A tyrosine, the second of an adjacent pair, lay at the centre of the site on this protein-tyrosine-phosphatase from the Terrabacteria group, with both chains of an antibody Fv closing around it.

Target sequence: MINVLFVCLGNICRSPMAEALFRDLVKKENLSDKIFVDSAATSSWHTGSPPHKGTLEILKKYNISSDGLIGRQLTKEDFEKFDYIVGMDESNMKNITAITNKAKRPQMIRLLDLTDHKKDVPDPYYTGDFQETYQLVSEGCKALLEKIRQEKNLI

Starting Fv: VH: EVKLVESGGGLGQPGGSLRLSCATSGFTSNNAMMNWARQPPGKALEWLGFISGEANDYTTEYSASVKGRFTISRDNSQGILYLQMNTLRAEDSATYYCARVYQYGLDYWGQGTSVTVSS VL: DVLMTQTPLSLPVSLGDQASISCRFSQSLLESFGNDYLEWYLQKSGQSPKLLIYKVSNRASGVPDRFSGSGSGTDFTLKISRVEAEDLGVYYCFQLGMTVSTFGGGTKLEIK

In silico complex, binder last:
């Protein structure tokens, strides 16, 4: 099983969107038996919370399931379980590295570094634009799946 | 093309009220987190509070210095941000600015409106 | 409580000098707030503040490359590599928060 974890600050806007989008993509590519998807926050502020209503509305607009999306905090055990830990922005990457810098299992990646954009995923808490965030996360998730296919020799 | 224009400043009395307006144009104001800040003459900038956009249900937060006395609101149909200032004090004398958060910064500021509170 | 200290309060320079302005916190921004949305603003006399740097090191549109921001954790710095007359004024660091935000006390950059 290839384990993929998306991470943002609160786990209510960007990382749940990425989880749902990537899980949907994995399912459509018939890889659900090989790739497990989850998300987590760098903070505890929204532990146990559902996704932000803006994230839920975008997922509904694009007919993507939001089932099972619950906020949780990133833990040290995640670094023993996950093969890919994917942050949304540079602050996420700094927080991920601060928990442990000695973990050997996960690749630690900023999502849009996999694309031509090479930038942070915008936080719609500040921008108010969930559609923009959706489009960038979607591009990142497609690039991520292609990377995993190549590195793990999947069809 | 983004413009912010404050108005409604002037003379106030201690214990009285004033309402400041910030007219916005050149962007969709209902999506933006909008802020108020002030600057007493010859002193540092002070952040006062914000109002979030539609996606965050127009929640507000305030600095301790004005919480309970000032209220931020918005009229998105007219593109106007308000600061209701109640229970005015002499230390509220300042130039008042509205500013927009876009992405991660206060990228546009109004020119300010002056408030003087005297006994 | 995270305390914010901006130094110096006044920075006299000659044109062409390098200038350096510090913003220091009693606790790490990343540890305290989960992000380091640290910003720098310039306010010229009689004008509104102008965003120079956001998220520690990103120059705002139109800001010359002689301005650079750096730092992490508790210590953040704005540098001006070659001060020009248009750079004179008061500089503010600003911590952009999800709930409350805070300006530093300001640094007046002036000709000595």
């Amino acid at each position: 099983m290839i384990n993929v974890l998306f991470v943002c600050l609160g786990n209510i806007c960007r990382s749940p969107m990425a989880e749902a989008l990537f899980r949907d993509l994995v399912k459509k590519e018939n890889l659900s038996d090989k790739i497990f998807v989850d998300s987590a926050a760098t903070s505890s502020w929204h532990t146990g919370s559902p996704p932000h209503k803006g994230t839920l509305e975008i997922l509904k607009k694009y007919n993507i399931s939001s089932d099972g999306l619950i906020g949780r905090q990133l833990t040290k055990e995640d670094f023993e379980k996950f093969d890919y830990i994917v942050g949304m922005d540079e602050s996420n990457m700094k927080n991920i590295t601060a928990i442990t810098n000695k973990a050997k299992r996960p690749q630690m990646i900023r999502l849009l570094d996999l694309t031509d954009h090479k930038k942070d995923v915008p936080d719609p808490y500040y921008t108010g634009d969930f559609q923009e965030t959706y489009q960038l996360v979607s591009e990142g998730c497609k690039a991520l799946l292609e990377k995993i296919r190549q590195e793990k020799n999947l069809i | 093309e983004v413009k912010l224009v404050e108005s409604g400043g002037g003379l106030g009395q201690p214990g009285g009220s004033l309402r400041l307006s910030c007219a916005t144009s050149g962007f969709t104001s209902n999506n933006a987190m909008m802020n108020w800040a002030r600057q007493p003459p010859g002193k540092a900038l002070e952040w006062l509070g914000f109002i979030s956009g539609e996606a965050n249900d127009y929640t507000t937060e305030y600095s301790a210095s004005v919480k309970g006395r000032f209220t931020i609101s918005r009229d998105n149909s007219q593109g106007i941000l308000y600061l209701q200032m109640n229970t005015l004090r002499a230390e509220d004398s300042a130039t008042y600015y509205c500013a927009r958060v876009y992405q991660y910064g206060l990228d546009y500021w109004g020119q300010g409106t002056s408030v003087t509170v005297s006994s | 409580d995270v305390l914010m200290t901006q130094t110096p309060l006044s920075l006299p320079v000659s044109l062409g000098d390098q200038a350096s302005i510090s913003c220091r916190f009693s606790q790490s921004l990343l540890e305290s707030f989960g992000n380091d949305y640290l910003e720098w603003y310039l306010q010229k006399s009689g004008q509104s503040p102008k965003l120079l740097i956001y998220k520690v090191s990103n120059r705002a549109s139109g800001v010359p490359d002689r301005f650079s921001g750096s730092g992490s954790g508790t210590d953040f710095t704005l540098k001006i590599s070659r001060v020009e007359a248009e750079d004179l004024g008061v500089y503010y660091c600003f911590q952009l928060g999800m709930t409350v935000s805070t300006f530093g006390g300001g640094t007046k950059l002036e000709i000595k």

All structures and effects on binding described here were computed, so they are plausible estimates rather than measurements. Numbering runs sequentially along each chain. Residues labelled heavy or light are the antibody's, and all others are the target's.

In the starting design, our first reference, heavy Met33, Val101 and Tyr104 and light Tyr37 and Leu96 surrounded that tyrosine, Tyr126. CDR-H2 faced His52 and Lys53, while the light chain reached Lys94, Asn95 and Asp120.

## Trial 1: CDR-H2 and CDR-L1

With heavy p.Ala55Gln + light p.Asp36Trp applied, predicted binding strengthened. Heavy Gln55 kept alanine's backbone hydrogen bond to His52, added bonds to the backbone of Tyr125 and Tyr126, and lay against Gly128 instead of Phe130. Light Trp36 traded a salt bridge with Lys94 for packing against Asn95. Either substitution could have been responsible, and the pair became the reference.

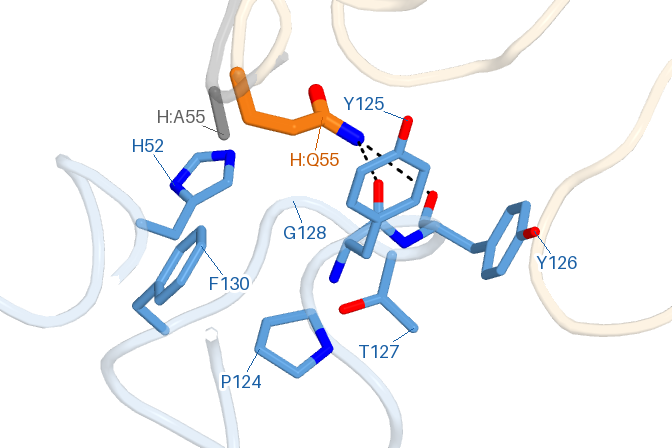
Heavy p.Ala55Gln near His52, Tyr125, Tyr126 and Gly128, with the old side chain gray, the new one orange and target residues blue. Each close-up shows one of several predicted models, with close polar atoms joined by dashes; the text follows the consensus of the predictions, so the two can differ.

## Trial 2: The same two positions

For heavy p.Gln55Glu + light p.Trp36Asn, the computed verdict was strongly unfavorable. No reliable pose emerged, so the new contacts are unknown. Glutamate cannot donate hydrogen bonds to backbone carbonyls as glutamine can, a possible cause, although light Trp36 was removed too.

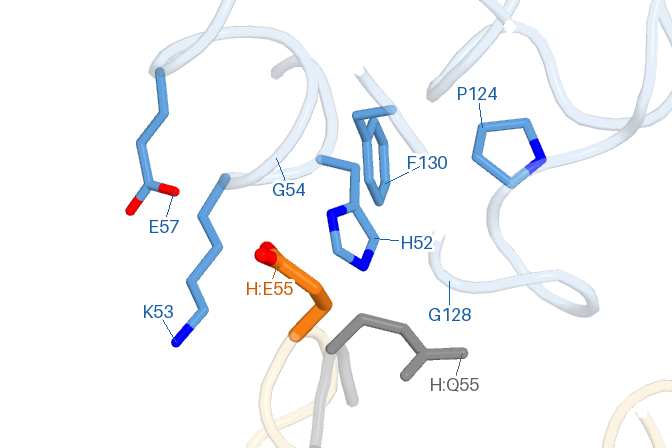
Heavy p.Gln55Glu with His52, Lys53 and Gly128.

## Trial 3: CDR-L1 and CDR-L2

The binder with light p.Trp36Asp + p.Lys55Arg was predicted to outbind the reference, and replaced it. The restored light Asp36 now hydrogen-bonded to Ser91 and Asn95, polar partners that plausibly suit a carboxylate better than an indole. Light Arg55 kept the salt bridges that lysine had been making with Asp89 and Asp120. The two contributions could not be separated.

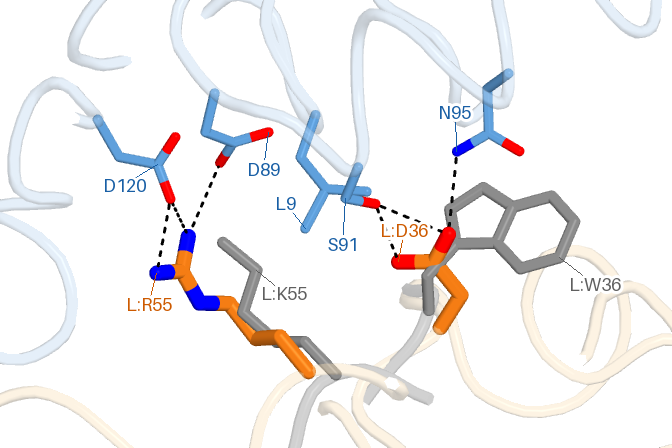
Light p.Trp36Asp + p.Lys55Arg with Asp89, Ser91, Asn95 and Asp120.

## Trial 4: Heavy 56 and light 34

The heavy p.Asn56Phe + light p.Gly34Pro variant engaged the target far less strongly than the reference in the model, and the pose shifted. Heavy Phe56 packed among Cys13, His52, Pro124, Tyr125 and Phe130, but lacked asparagine's hydrogen bonds to His52 and the Tyr125 backbone. Light Pro34 lost glycine's backbone bond to Ser43 and only grazed Ser91 and Asn95. Extra packing apparently could not replace those polar anchors.

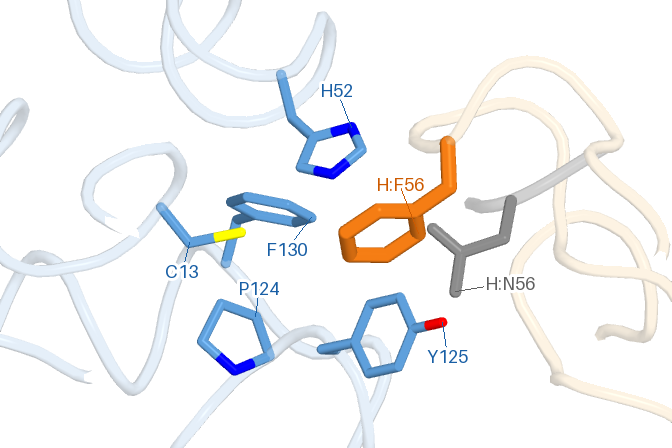
Heavy p.Asn56Phe among Cys13, His52, Pro124, Tyr125 and Phe130.

## Trial 5: CDR-H3 and CDR-L1

With heavy p.Tyr102Leu + light p.Asn35Val installed, the Fv was expected to be a much poorer binder. Heavy Tyr102 had rested on Thr127, while light Asn35 had touched Leu9 and hydrogen-bonded to Tyr126, which a valine side chain cannot do. Without a trustworthy pose, the cause stayed uncertain.

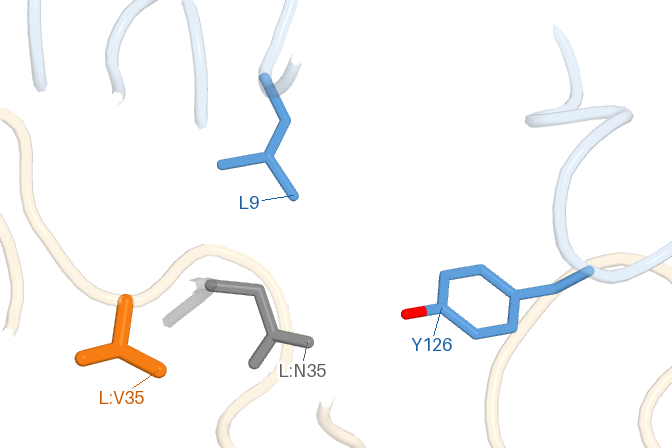
Light p.Asn35Val with Leu9 and Tyr126.

## Trial 6: Light 31 and 34

When light p.Glu31Val + p.Gly34Val was applied, predicted binding weakened. Light Glu31 had brushed Trp45 and light Gly34 had bonded to Ser43, but neither valine held a steady contact. Neighbouring light Asn35 also let go of Leu9 and Tyr126, suggesting that the loop accommodated branched side chains poorly.

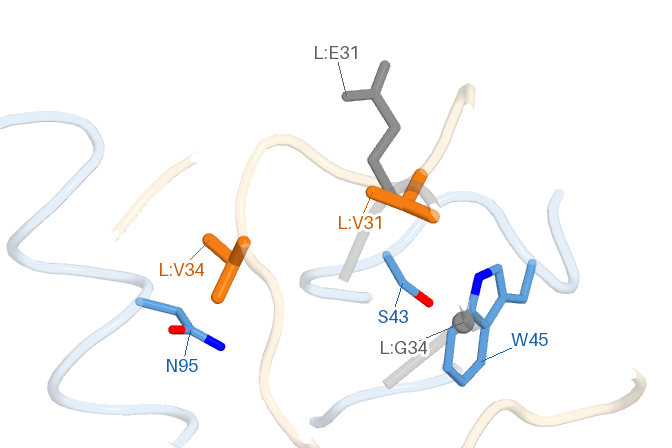
Light p.Glu31Val + p.Gly34Val with Ser43, Trp45 and Asn95.

## Trial 7: Light 34 and 57

Light p.Gly34Met + p.Ser57Phe was evaluated next, and the prediction was strongly unfavorable. In a shifted pose, light Met34 found no stable partner, and light Phe57 lay against Lys94 where serine had hydrogen-bonded. Proline, valine and methionine at light 34 had all lost the Ser43 bond, so glycine's backbone freedom may matter, though none was tested alone.

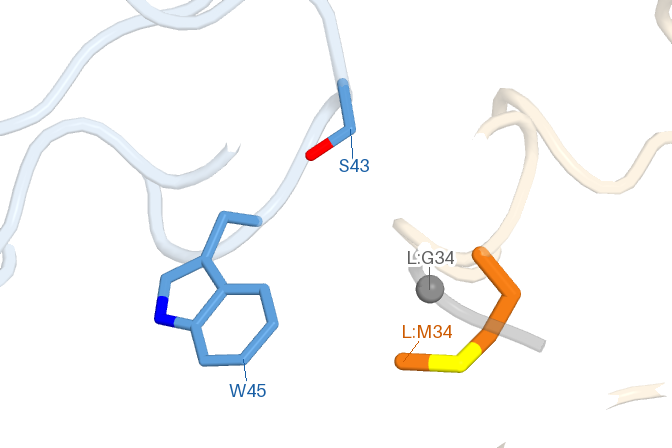
Light p.Gly34Met with Ser43 and Trp45.

## Trial 8: CDR-H2 and CDR-L2

The binder with heavy p.Asp57Gly + light p.Asn58Thr fell far below the reference in predicted binding. Glycine removed the heavy Asp57 salt bridge to Lys53, while light 58 made no lasting contact as either residue. The missing charge pair was the likelier cause, although several CDR-L1 hydrogen bonds also disappeared.

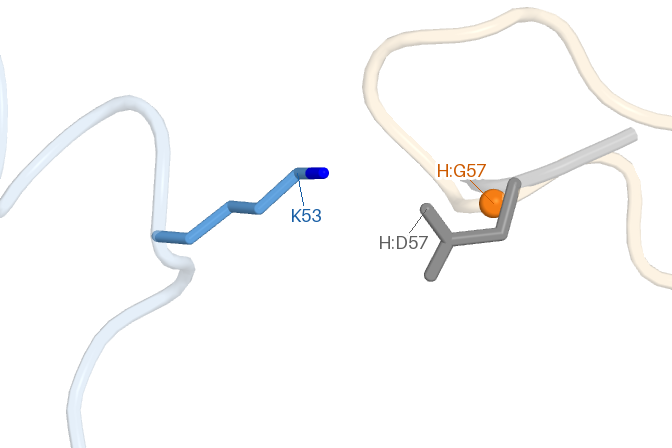
Heavy p.Asp57Gly with Lys53.

## Trial 9: Heavy 104 and light 36

The heavy p.Tyr104Asp + light p.Asp36Gly variant was predicted to engage the target much less strongly, and no dependable pose was found. Glycine could not reproduce the light Asp36 side-chain bonds to Ser91 and Asn95. Heavy Tyr104 had no steady contact in the reference, but an aspartate there might have been repelled by nearby Asp123.

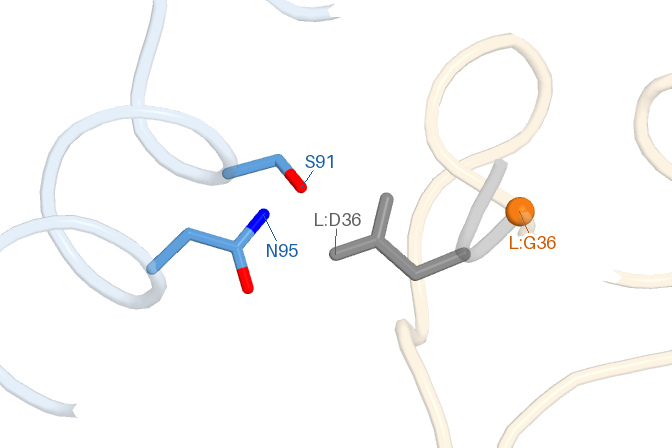
Light p.Asp36Gly with Ser91 and Asn95.

## Trial 10: CDR-H1

With heavy p.Asn31Gln installed, the Fv was modelled as an inferior binder. Both amides packed against Gly128. Elsewhere, light Asn35 lost its hydrogen bond to Tyr126, and light Tyr37 its bond to Asp123. The local contacts did not explain the cost of one extra methylene.

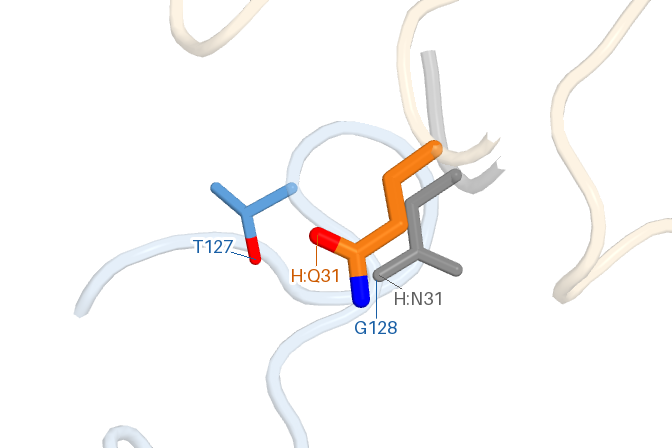
Heavy p.Asn31Gln with Thr127 and Gly128.

## Trial 11: Heavy 55

When heavy p.Gln55Ser was applied, computed binding weakened sharply. Serine kept the backbone bond to His52 but lost the Tyr125 backbone and Gly128, settling against Phe130 as alanine had. This isolated the value of heavy Gln55. Given the alanine and glutamate variants too, the position seemed to need both reach and a hydrogen-bond donor.

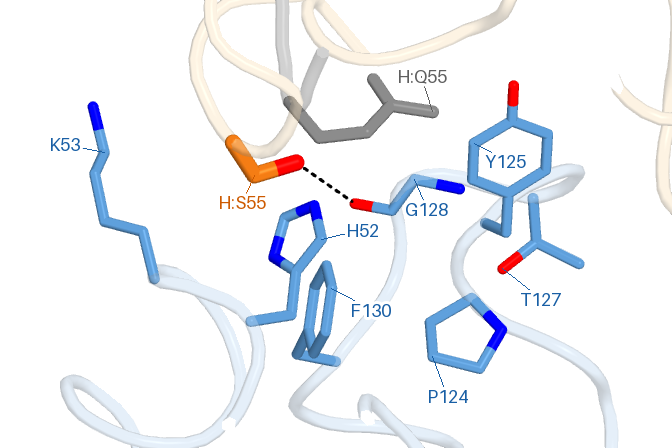
Heavy p.Gln55Ser with His52, Tyr125, Gly128 and Phe130.

## Trial 12: Heavy 104

The computed call on heavy p.Tyr104Met was unfavorable. Neither side chain touched the target consistently, yet the light Asn35 and Tyr37 hydrogen bonds vanished again. The ring may have supported neighbouring loops, but the contacts offered no direct explanation.

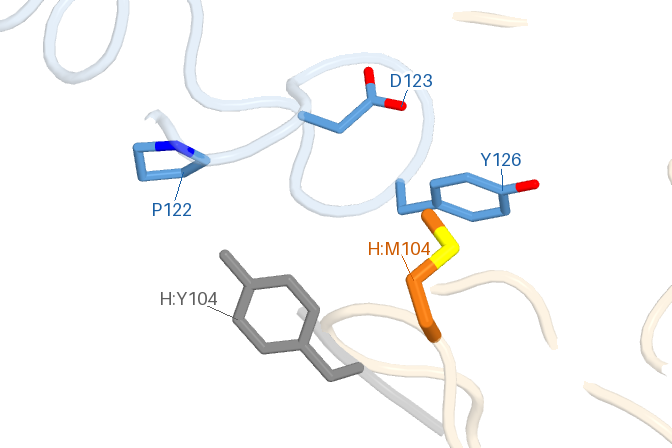
Heavy p.Tyr104Met with Pro122, Asp123 and Tyr126.

## Trial 13: Light 37

The binder with light p.Tyr37His surpassed the reference in predicted binding and took its place. Histidine still packed against Tyr126 but gave up tyrosine's contact with Leu9 and hydrogen bond to Asp123. Light Arg55 also lost Asp120 and approached the like-charged Arg14. These losses do not explain a gain; perhaps the smaller ring simply fitted better.

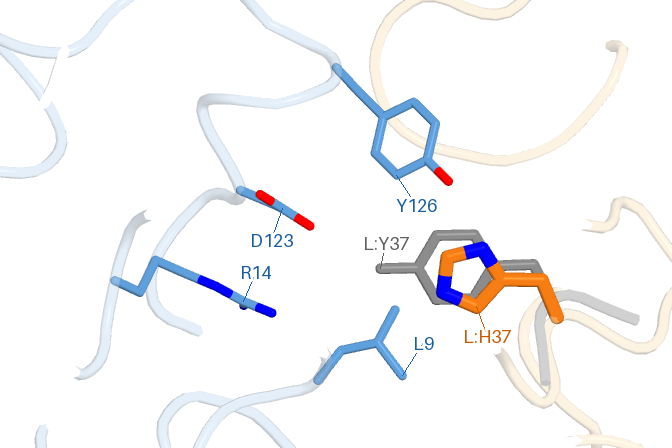
Light p.Tyr37His with Leu9, Arg14, Asp123 and Tyr126.

## Trial 14: Light 35 and 36

The light p.Asn35Leu + p.Asp36Gln variant was expected to engage the target far less strongly than the reference. Light Leu35 still touched Leu9, but light Gln36 lost aspartate's bonds to Ser91 and Asn95. The pose shifted, bringing CDR-H1 against Asp129 and Glu132, which suggested that the short polar pair had helped position the Fv.

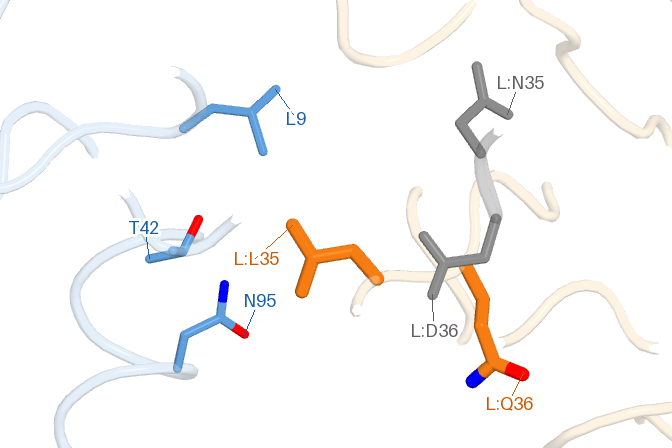
Light p.Asn35Leu + p.Asp36Gln with Leu9, Thr42 and Asn95, the old binder laid onto the new pose.

## What the predictions favor

The best design came from trial 13 and carried heavy p.Ala55Gln + light p.Tyr37His + light p.Lys55Arg. It had a confidently modelled interface and was predicted to bind far better than the start.

Final Fv: VH: EVKLVESGGGLGQPGGSLRLSCATSGFTSNNAMMNWARQPPGKALEWLGFISGEQNDYTTEYSASVKGRFTISRDNSQGILYLQMNTLRAEDSATYYCARVYQYGLDYWGQGTSVTVSS VL: DVLMTQTPLSLPVSLGDQASISCRFSQSLLESFGNDHLEWYLQKSGQSPKLLIYRVSNRASGVPDRFSGSGSGTDFTLKISRVEAEDLGVYYCFQLGMTVSTFGGGTKLEIK

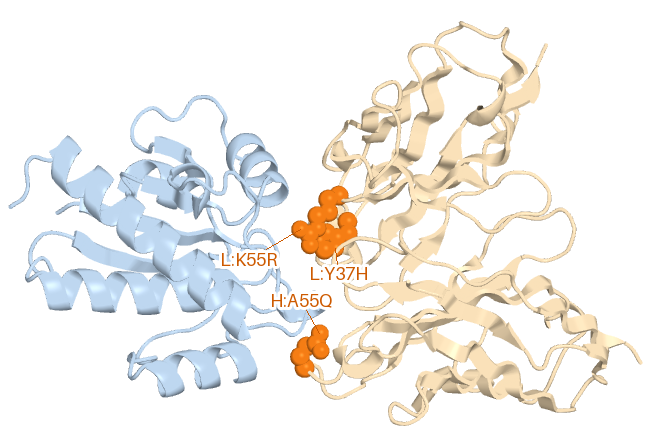
The final complex, with the target pale blue, the binder pale orange and side chains differing from the start as orange spheres.

On the heavy chain, the predictions favor neutral amides reading the backbone of Tyr125 to Thr127: a long glutamine at 55 and asparagines at 31 and 56. They also favor an acid at 57 opposite Lys53, and keeping the tyrosines at 102 and 104.

On the light chain, they favor a compact histidine at 37 against Tyr126, glycine at 34 beside Ser43, asparagine at 35, aspartate at 36 for Ser91 and Asn95, a base at 55 for Asp89, and serine at 57 for Lys94. Only heavy 31, 55 and 104 and light 37 were varied alone, so the other preferences are less certain. The changes to avoid appear to be shortening heavy Gln55, stripping off the acids, crowding light Gly34, and exchanging hydrogen bonds for hydrophobic bulk.